The target is a YbjN domain-containing protein from Corynebacterium.

Target sequence: MPELNAVTYARVKDALASVDVELEDIDFPDVGHARLNNIDTFIAVLDNQSVIVRAEYPLESLEGPWFAACNHFNARLHGVKAVVATSGDTHGLRTESEFPVSAYMSDAQLQESLEIRIDLVLAGMKALQDLGKK

Starting nanobody binder, numbered sequentially rather than by an antibody scheme: EVQLVESGGGVVQPGGSLRLSCAASGSFFRISNMAWYRQAPGKQRELVALILPLGSTRSADSVKGRFTISRVNAKDTVYLQMNSLRPEDTALYYCYMEHEVFGKTAVYWGQGTLVTVSS

Backbone model:
């Protein structure tokens, strides 16, 4: 039987390393970064709660169709959300997907969950950009 | 791990020019705010210039018209072009990078590069 263990940031790094994705640690604990398909992607482990996968893409301004594109995206897609986000004077698009880990996971379950969520946020970012062009 | 490596400091006469470079060895430079700070002997560290991910800039009043910050995202590098240098610009110049994610701000500092303006 596969053993179910607590999901830690170290296990997340190991799971991604096994498919040649290296998370680079950032300035605070339990968050890593990778550039995947030329999209900046962050992964956070919330202790005993969840793993969050987030892609980010910078915007020059808040002018344009981006709020409507995000609303259209959120109204039609499941398992991933899209927002226009601001941090100080910086604006960007964000796609994000989260999965719970309080019930623990096997290595295989963790690997599959990460891959599915990464695919969702990356494909979601591309779809969001395409919608914003309309 | 993100590291910031400055270069281009040195000794220059008043009225001269220098170009500082800062190379980031981390992969999220493109979405980060970049800045140059400086600290002169006996003074507090002060912001010199700030540049946002897509190129918007701000500069301290003391350097407006003389210093220009720029970035090349394809090279993960930020620059400070310093013209019309004055003795008052003598300081240790630091590269700075920040990005807010998950409600917290990741902050990185370089080791600094010394600029000396003397006759």
């Amino acid at each position: 039987m596969p053993e179910l263990n607590a999901v830690t940031y170290a296990r997340v790094k190991d799971a991604l390393a096994s498919v040649d994705v290296e998370l680079e640690d950032i300035d605070f604990p339990d968050v890593g970064h990778a550039r995947l398909n030329n999209i900046d992607t962050f992964i956070a482990v919330l202790d005993n709660q969840s793993v969050i996968v987030r892609a980010e893409y910078p915007l020059e301004s808040l002018e344009g169709p981006w709020f409507a594109a995000c609303n259209h995206f959120n109204a039609r897609l499941h398992g991933v959300k899209a927002v226009v986000a601001t941090s100080g004077d910086t604006h960007g698009l964000r796609t994000e997907s989260e999965f719970p880990v309080s019930a623990y996971m096997s290595d295989a379950q963790l690997q599959e969950s990460l891959e599915i969520r990464i695919d969702l946020v990356l494909a979601g970012m591309k779809a969001l950009q395409d919608l914003g062009k309309k | 791990e993100v590291q910031l490596v400055e270069s281009g400091g040195g000794v220059v006469q008043p009225g001269g020019s220098l170009r500082l470079s800062c190379a980031a060895s981390g992969s999220f430079f493109r979405i980060s705010n970049m800045a140059w700070y400086r600290q002169a002997p006996g003074k507090q560290r002060e912001l010199v210039a700030l540049i946002l991910p897509l190129g918007s800039t701000r500069s301290a009043d003391s350097v407006k018209g003389r210093f220009t910050i720029s970035r090349v995202n394809a090279k993960d590098t930020v620059y400070l072009q310093m013209n019309s240098l004055r003795p008052e610009d003598t300081a240790l110049y630091y590269c700075y990078m920040e990005h807010e994610v998950f409600g917290k701000t990741a902050v990185y500092w370089g080791q600094g590069t010394l600029v000396t303006v003397s006759s």

All complexes described here are computer models, and the binding outcomes drawn from them are predictions, not measurements.

## Round 1

How does the starting binder, the initial reference, respond to R30->S in CDR1 and T105->S in CDR3?

Result: Computed binding goes down sharply, and the variant has no reliable placement. In the reference, binder R30 forms a salt bridge with target D40 and hydrogen-bonds to target N38, while T105 only grazes the target. Short, uncharged serine probably cannot stand in for the arginine, although either replacement could contribute.

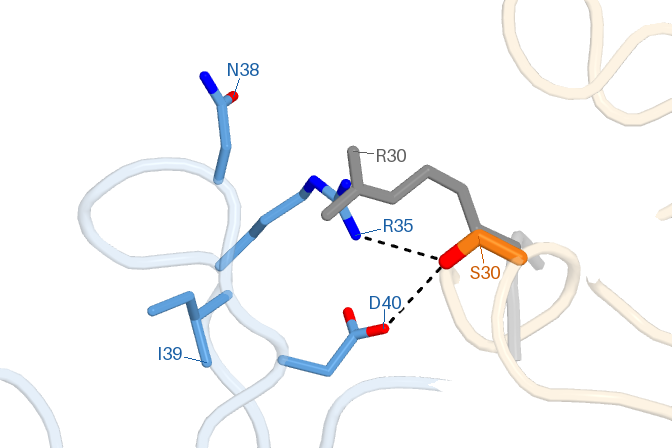
Binder R30->S beside target R35, N38, I39 and D40, with the old side chain gray, the new one orange and target residues blue. Dashes in these pictures mark polar contacts in a single prediction; a bond that most other predictions lack is treated as absent in the text.

## Round 2

What follows from S27->L in CDR1 and K104->M in CDR3?

Result: The calculation strongly disfavors the pair and finds no convincing complex. Binder S27 sits at the fringe of target E24, H33 and R35, a polar setting that may not suit leucine. Binder K104 rests against target F28, which methionine could plausibly do too, so the contacts leave the size of the loss unexplained.

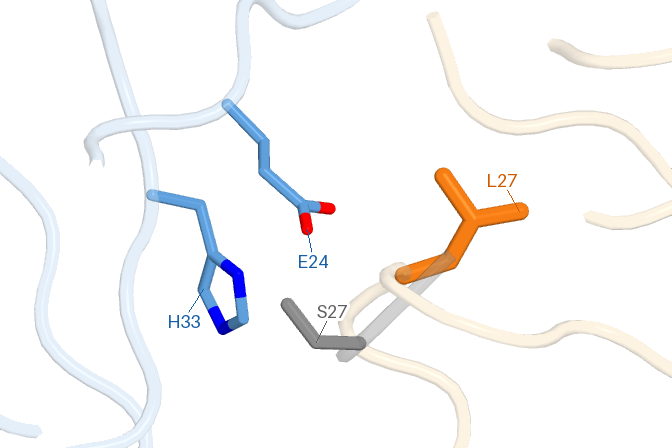
Binder S27->L near target E24 and H33.

## Round 3

What happens with S27->R and, in CDR3, F102->S?

Result: Binding is predicted to be greatly impaired, with no trustworthy docking. Binder F102 lies against target V31, F42, A44, I52 and R54, a largely hydrophobic strand surface that serine would leave mostly uncovered. Arginine at binder position 27 might also be repelled by target R35.

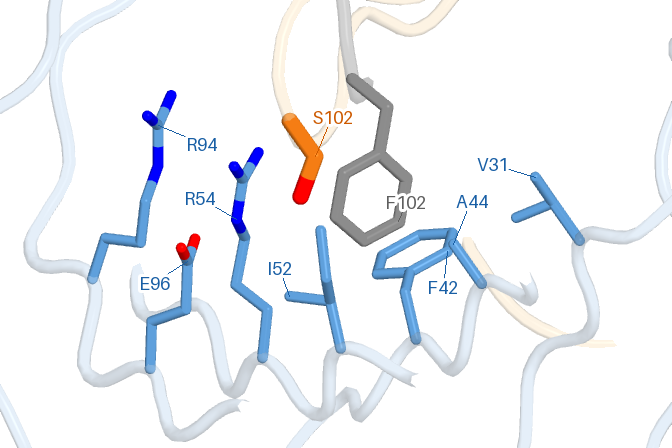
Binder F102->S, overlaid on the reference pose, with target V31, F42, A44, I52 and R54.

## Round 4

How do I31->V in CDR1 and K104->V fare?

Result: Computed binding falls steeply. The shorter binder V31 still meets target D40, F42 and P58 but no longer reaches E56. Binder V104 keeps the contact with target F28, while binder V101 shifts from that ring to target I26, and binder V107 loses its backbone hydrogen bond to target D27. A branched residue at 104 may unsettle CDR3, though the replacements are not separated here.

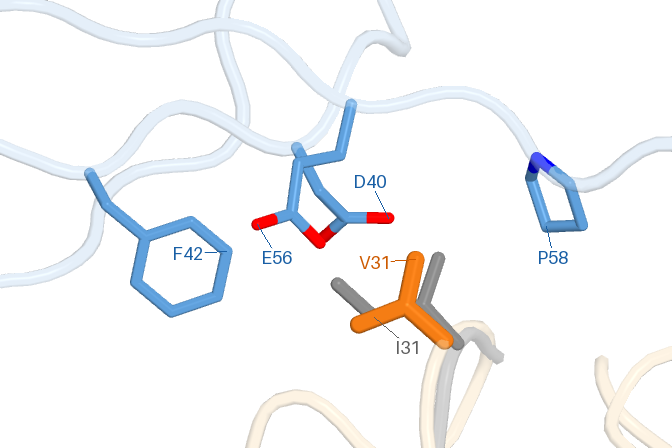
Binder I31->V with target D40, F42, E56 and P58.

## Round 5

What is the effect of F28->S, R58->K and H99->S, one in each CDR?

Result: The trio is heavily disfavored by the calculation, and its position on the target is uncertain. In the reference, binder F28 covers target I26, H33 and F42, binder H99 touches target F42 and hydrogen-bonds to E56, and binder R58 pairs with target D89. Lysine preserves the charge, so losing both rings around target F42 is the likelier cause.

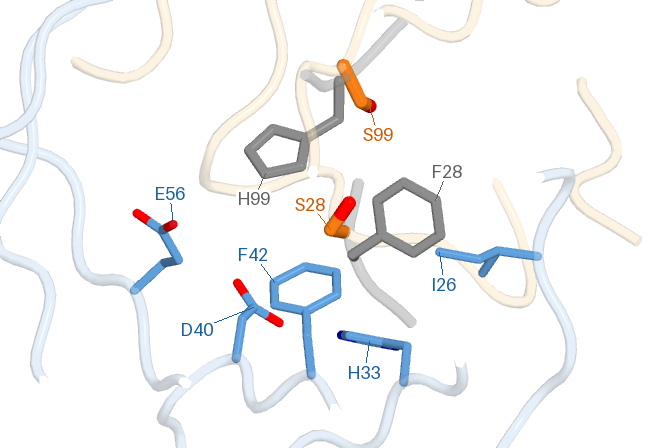
Binder F28->S and H99->S with target I26, H33, D40, F42 and E56.

## Round 6

What do R30->I and F102->M do together?

Result: Computed binding drops a long way, and no dependable arrangement emerges. Isoleucine cannot reproduce binder R30's polar bonds to target N38 and D40. Methionine is hydrophobic but lacks the flat face that binder F102 presents to the patch around target F42. Either loss could be responsible.

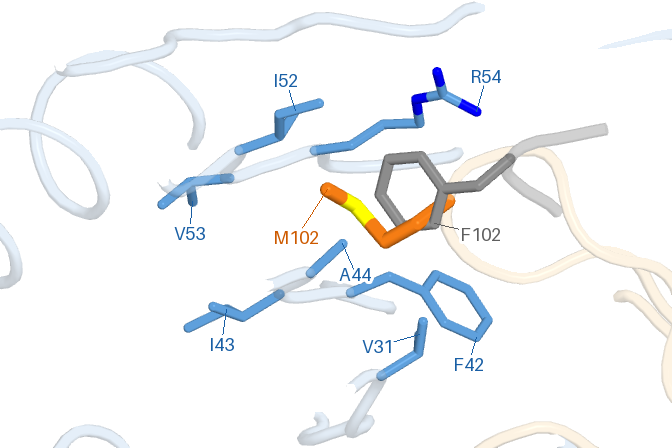
Binder F102->M, superimposed on the reference pose, near target V31, F42, A44, I52 and R54.

## Round 7

How does the binder respond to L52->K in CDR2 and T105->L?

Result: The pair is predicted to improve binding and becomes the reference. Binder L52 merely rested against target D89, whereas K52 forms a salt bridge with this acidic loop residue. Binder L105 only brushes target F28, so the charge match is the more plausible source of the gain. The improvement comes even though binder R30 loses its salt bridge to target D40 and its hydrogen bond to the N38 backbone.

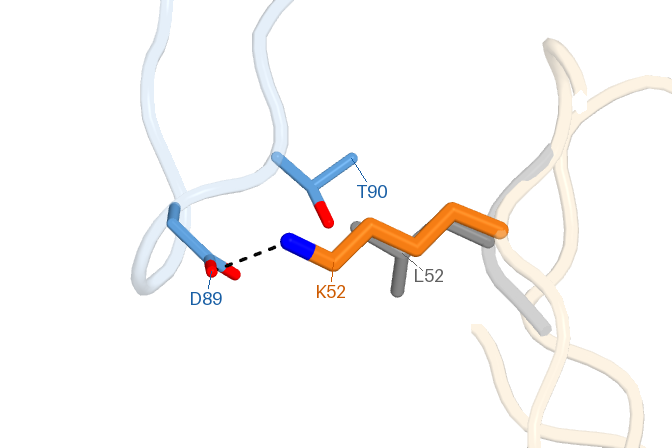
Binder L52->K beside target D89 and T90.

## Round 8

What comes of F28->L and, in CDR3, V107->I?

Result: Predicted binding is much weaker. Binder L28 retains target I26 but loses H33 and F42, suggesting that leucine cannot span the surface the ring covered. Binder I107 has no lasting target contact, whereas V107 made a backbone hydrogen bond to target D27. Binder I31 also slips off target E56 and P58.

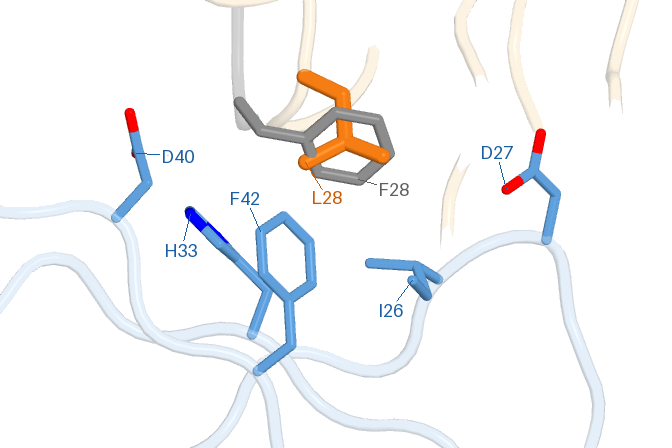
Binder F28->L with target I26, D27, H33, D40 and F42.

## Round 9

How do L54->F in CDR2 and E100->Y in CDR3 compare with the reference?

Result: The calculation disfavors them. Binder F54 touches target P58, L59 and E60 just as leucine did, so the extra bulk finds no new partner. Binder Y100 stays against target S87 but lacks the glutamate's hydrogen bond to it. That loss may matter, even though binder N33 gains a hydrogen bond to target D89.

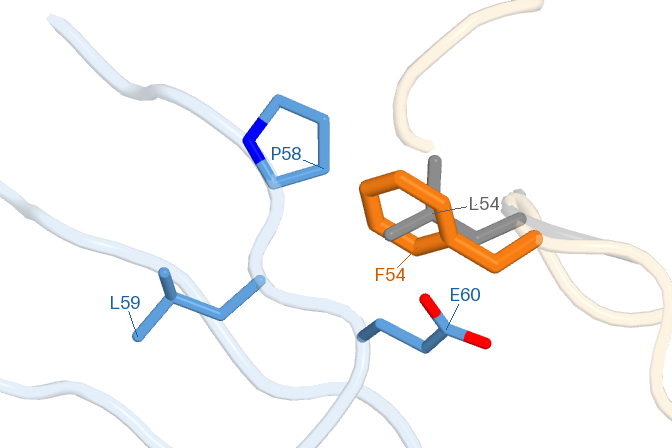
Binder L54->F against target P58, L59 and E60.

## Round 10

What happens when S27->D accompanies F102->P?

Result: Computed binding declines severely, and the model cannot settle the binder in place. Proline removes the ring that binder F102 lays against target V31, F42, A44, I52 and R54, and it constrains the CDR3 backbone. This seems a larger disturbance than adding aspartate near target H33 and R35, though neither is tested alone.

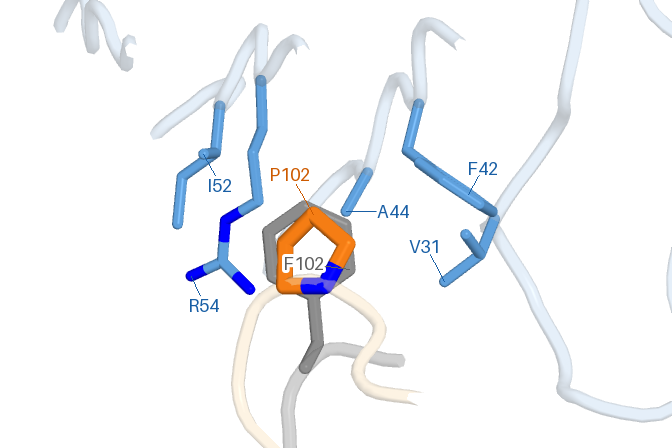
Binder F102->P with target V31, F42, A44, I52 and R54.

## Round 11

What is the outcome of K52->D with F102->W?

Result: A large loss of binding is predicted, without a credible bound structure. Aspartate puts a negative charge where binder K52 paired with target D89, which should turn attraction into repulsion. Tryptophan keeps binder position 102 aromatic but may be too large for the space by target A44 and I52.

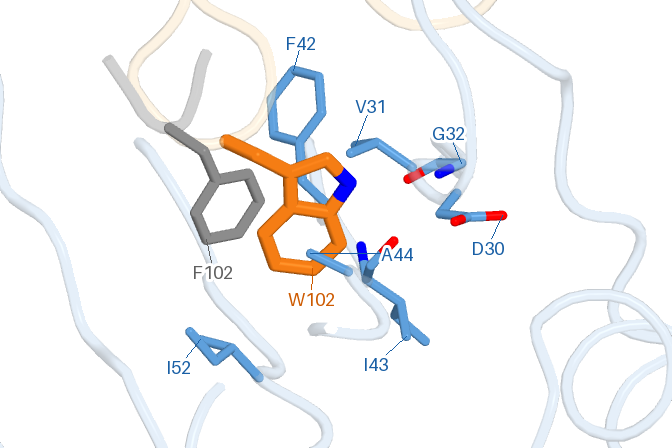
Binder F102->W, laid onto the reference pose, near target V31, F42, A44 and I52.

## Round 12

How do the CDR1 replacements S27->T and F28->Y fare?

Result: Computed binding goes down. Binder T27 remains peripheral, and binder Y28 meets target I26, H33 and F42 as phenylalanine did. The contacts offer no clear explanation, although the added hydroxyl may be poorly accommodated in this partly hydrophobic site.

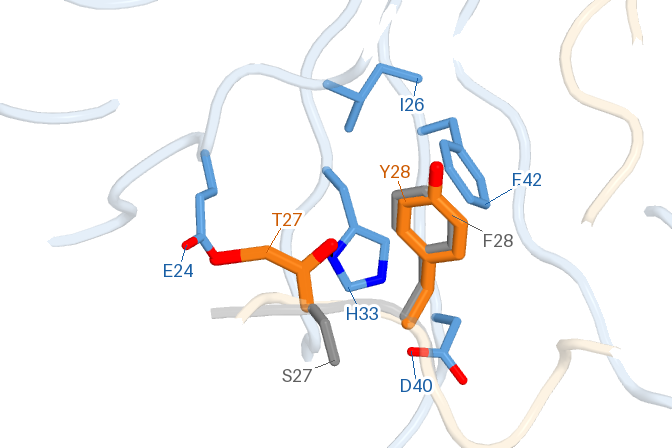
Binder F28->Y and S27->T with target E24, I26, H33, D40 and F42.

## Round 13

What follows from I31->V and N33->R, both in CDR1?

Result: This pair is favored by the calculation and is carried forward as the reference. Binder N33 hardly reached target T90, but the longer R33 hydrogen-bonds to it and to the backbone of target S87, and forms a salt bridge with target D89. Binder framework residue D76 also pairs with target R35. Binder V31 keeps target D40 and F42 while giving up E56 and P58, so arginine probably drives the gain. The valine's acceptance here also casts suspicion on K104->V in round 4.

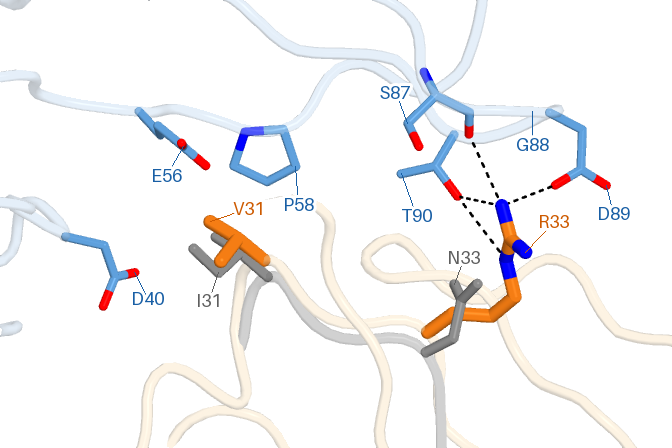
Binder I31->V and N33->R with target D40, E56, P58, S87, D89 and T90.

## Round 14

What do F28->Y and R33->P do?

Result: They are predicted to impair binding greatly. Binder Y28 again keeps the ring's contacts. Binder P33 simply rests on target T90, without arginine's hydrogen bonds or its salt bridge to target D89. The drop exceeds that of round 12, which also included F28->Y, pointing toward the proline, although the references differ.

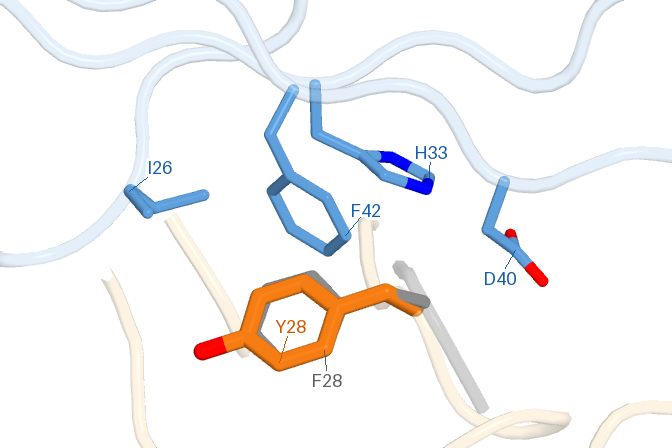
Binder F28->Y with target I26, H33, D40 and F42.

## Round 15

How does the binder take V31->Y together with K52->N?

Result: Computed binding goes far down, leaving the binding mode unresolved. Tyrosine may crowd the spot where binder V31 sits against target D40 and F42. Asparagine is shorter than binder K52, which now lies against target D89 and hydrogen-bonds to its backbone, and it brings no positive charge to that acidic loop.

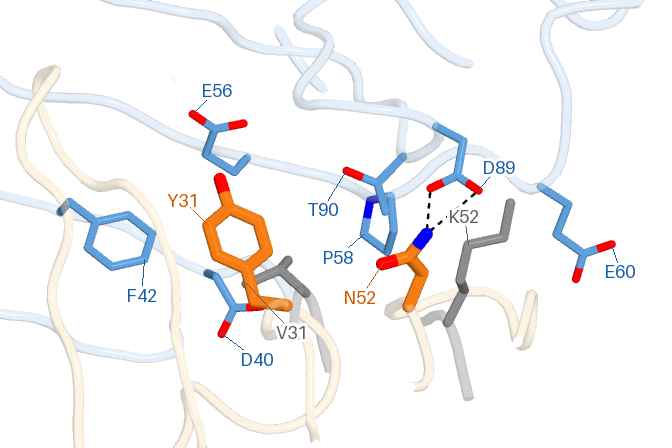
Binder V31->Y and K52->N with target D40, F42, E56, P58, D89 and T90.

## Round 16

What is the effect of E100->Y and F102->W in CDR3?

Result: The calculation strongly disfavors the combination and yields no firm placement. Binder E100 normally hydrogen-bonds to target S87, while F102 covers the strand patch around target F42. The variant carrying Y100 in round 9 still docked, whereas neither W102 variant does so convincingly, which suggests that tryptophan fits poorly.

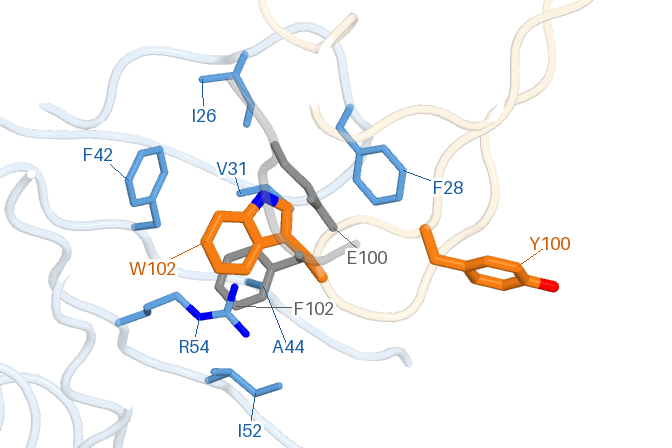
Binder F102->W and E100->Y, with target I26, F28, V31, F42, A44, I52 and R54.

## Round 17

What comes of L54->V and S56->G in CDR2, plus V101->L in CDR3?

Result: Computed binding goes up, making this the reference. Binder V54 keeps target P58, L59 and E60 with a smaller side chain, while G56 gives up serine's hydrogen bond to E60. Binder L101 stays against target F28 and F42 but leaves I26. The binder's N-terminus now engages that loop: E1 makes a backbone hydrogen bond with target D25, and V2 touches target I26 and hydrogen-bonds through its backbone to D27, which binder Y108 releases. This rearrangement may explain the gain, but no single replacement can be credited.

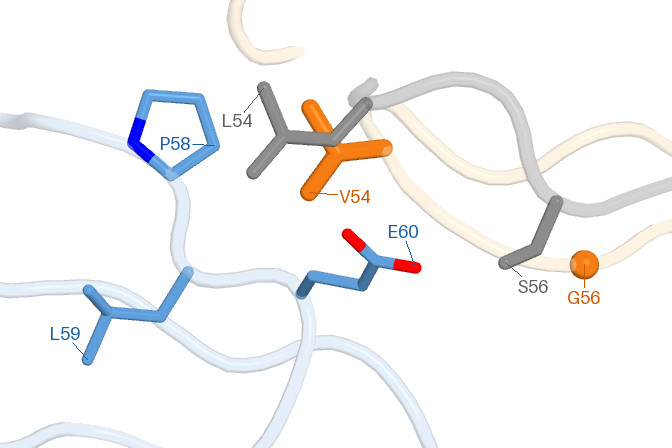
Binder L54->V and S56->G beside target P58, L59 and E60.

## Round 18

How do V54->E, L101->V and K104->Y fare?

Result: The set is predicted to impair binding. Binder E54 loses target P58 and L59 and touches only E60, a like charge. Binder V101 keeps target F42 but loses F28, which binder Y104 contacts as lysine did. The N-terminal contacts vanish and binder Y108 returns to target D27, hinting that L101 supports the previous arrangement.

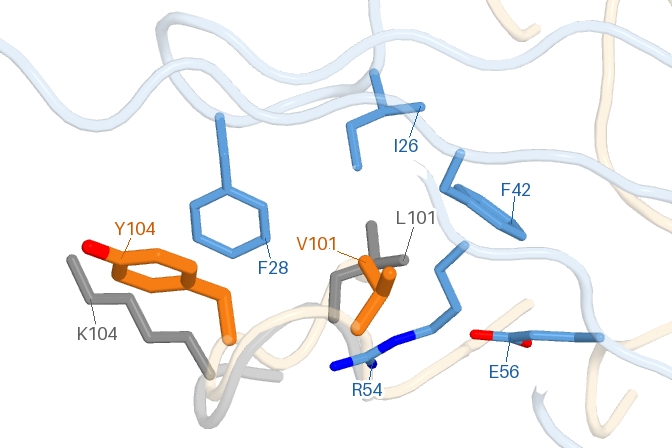
Binder L101->V and K104->Y with target I26, F28, F42, R54 and E56.

## What the predictions favor

The best design is the round 17 reference, carrying I31->V, N33->R, L52->K, L54->V, S56->G, V101->L and T105->L. Its modeled interface is confident, and its predicted binding is far better than the starting binder's.

Final sequence: EVQLVESGGGVVQPGGSLRLSCAASGSFFRVSRMAWYRQAPGKQRELVALIKPVGGTRSADSVKGRFTISRVNAKDTVYLQMNSLRPEDTALYYCYMEHELFGKLAVYWGQGTLVTVSS

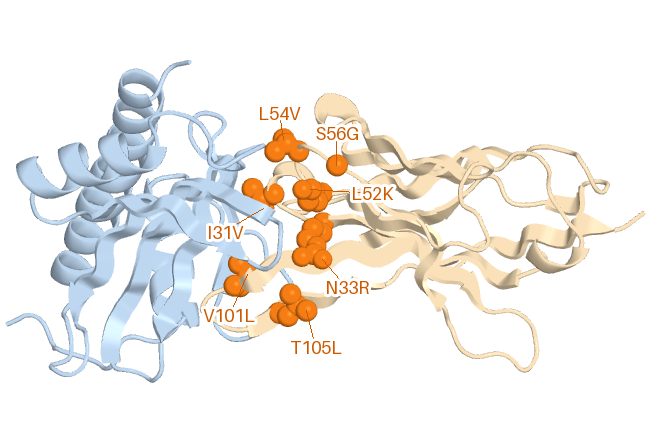
The final complex, with the target pale blue, the binder pale orange and side chains that differ from the start as orange spheres.

The predictions favor a hydrophobic center around target F42. Binder F28 and F102 cover the strands there, supported by H99, a compact aliphatic residue at 31 and leucine at 101, which also meets target F28. Every variant that replaces either binder phenylalanine is disfavored, although each carries other replacements too.

Around that center, the calculation favors long, positive side chains at binder positions 33, 52 and 58, facing target D89, and arginine at 30, facing target N38 and D40. It also favors keeping binder E100 to hydrogen-bond with target S87, a modest hydrophobic residue at 54 against target P58 and L59, and backbone contacts along target D25 to D27.

On these predictions, avoid resizing the binder's central phenylalanines, adding bulk at position 31, removing positive charge near target D89, or placing acidic side chains opposite target D89 or E60.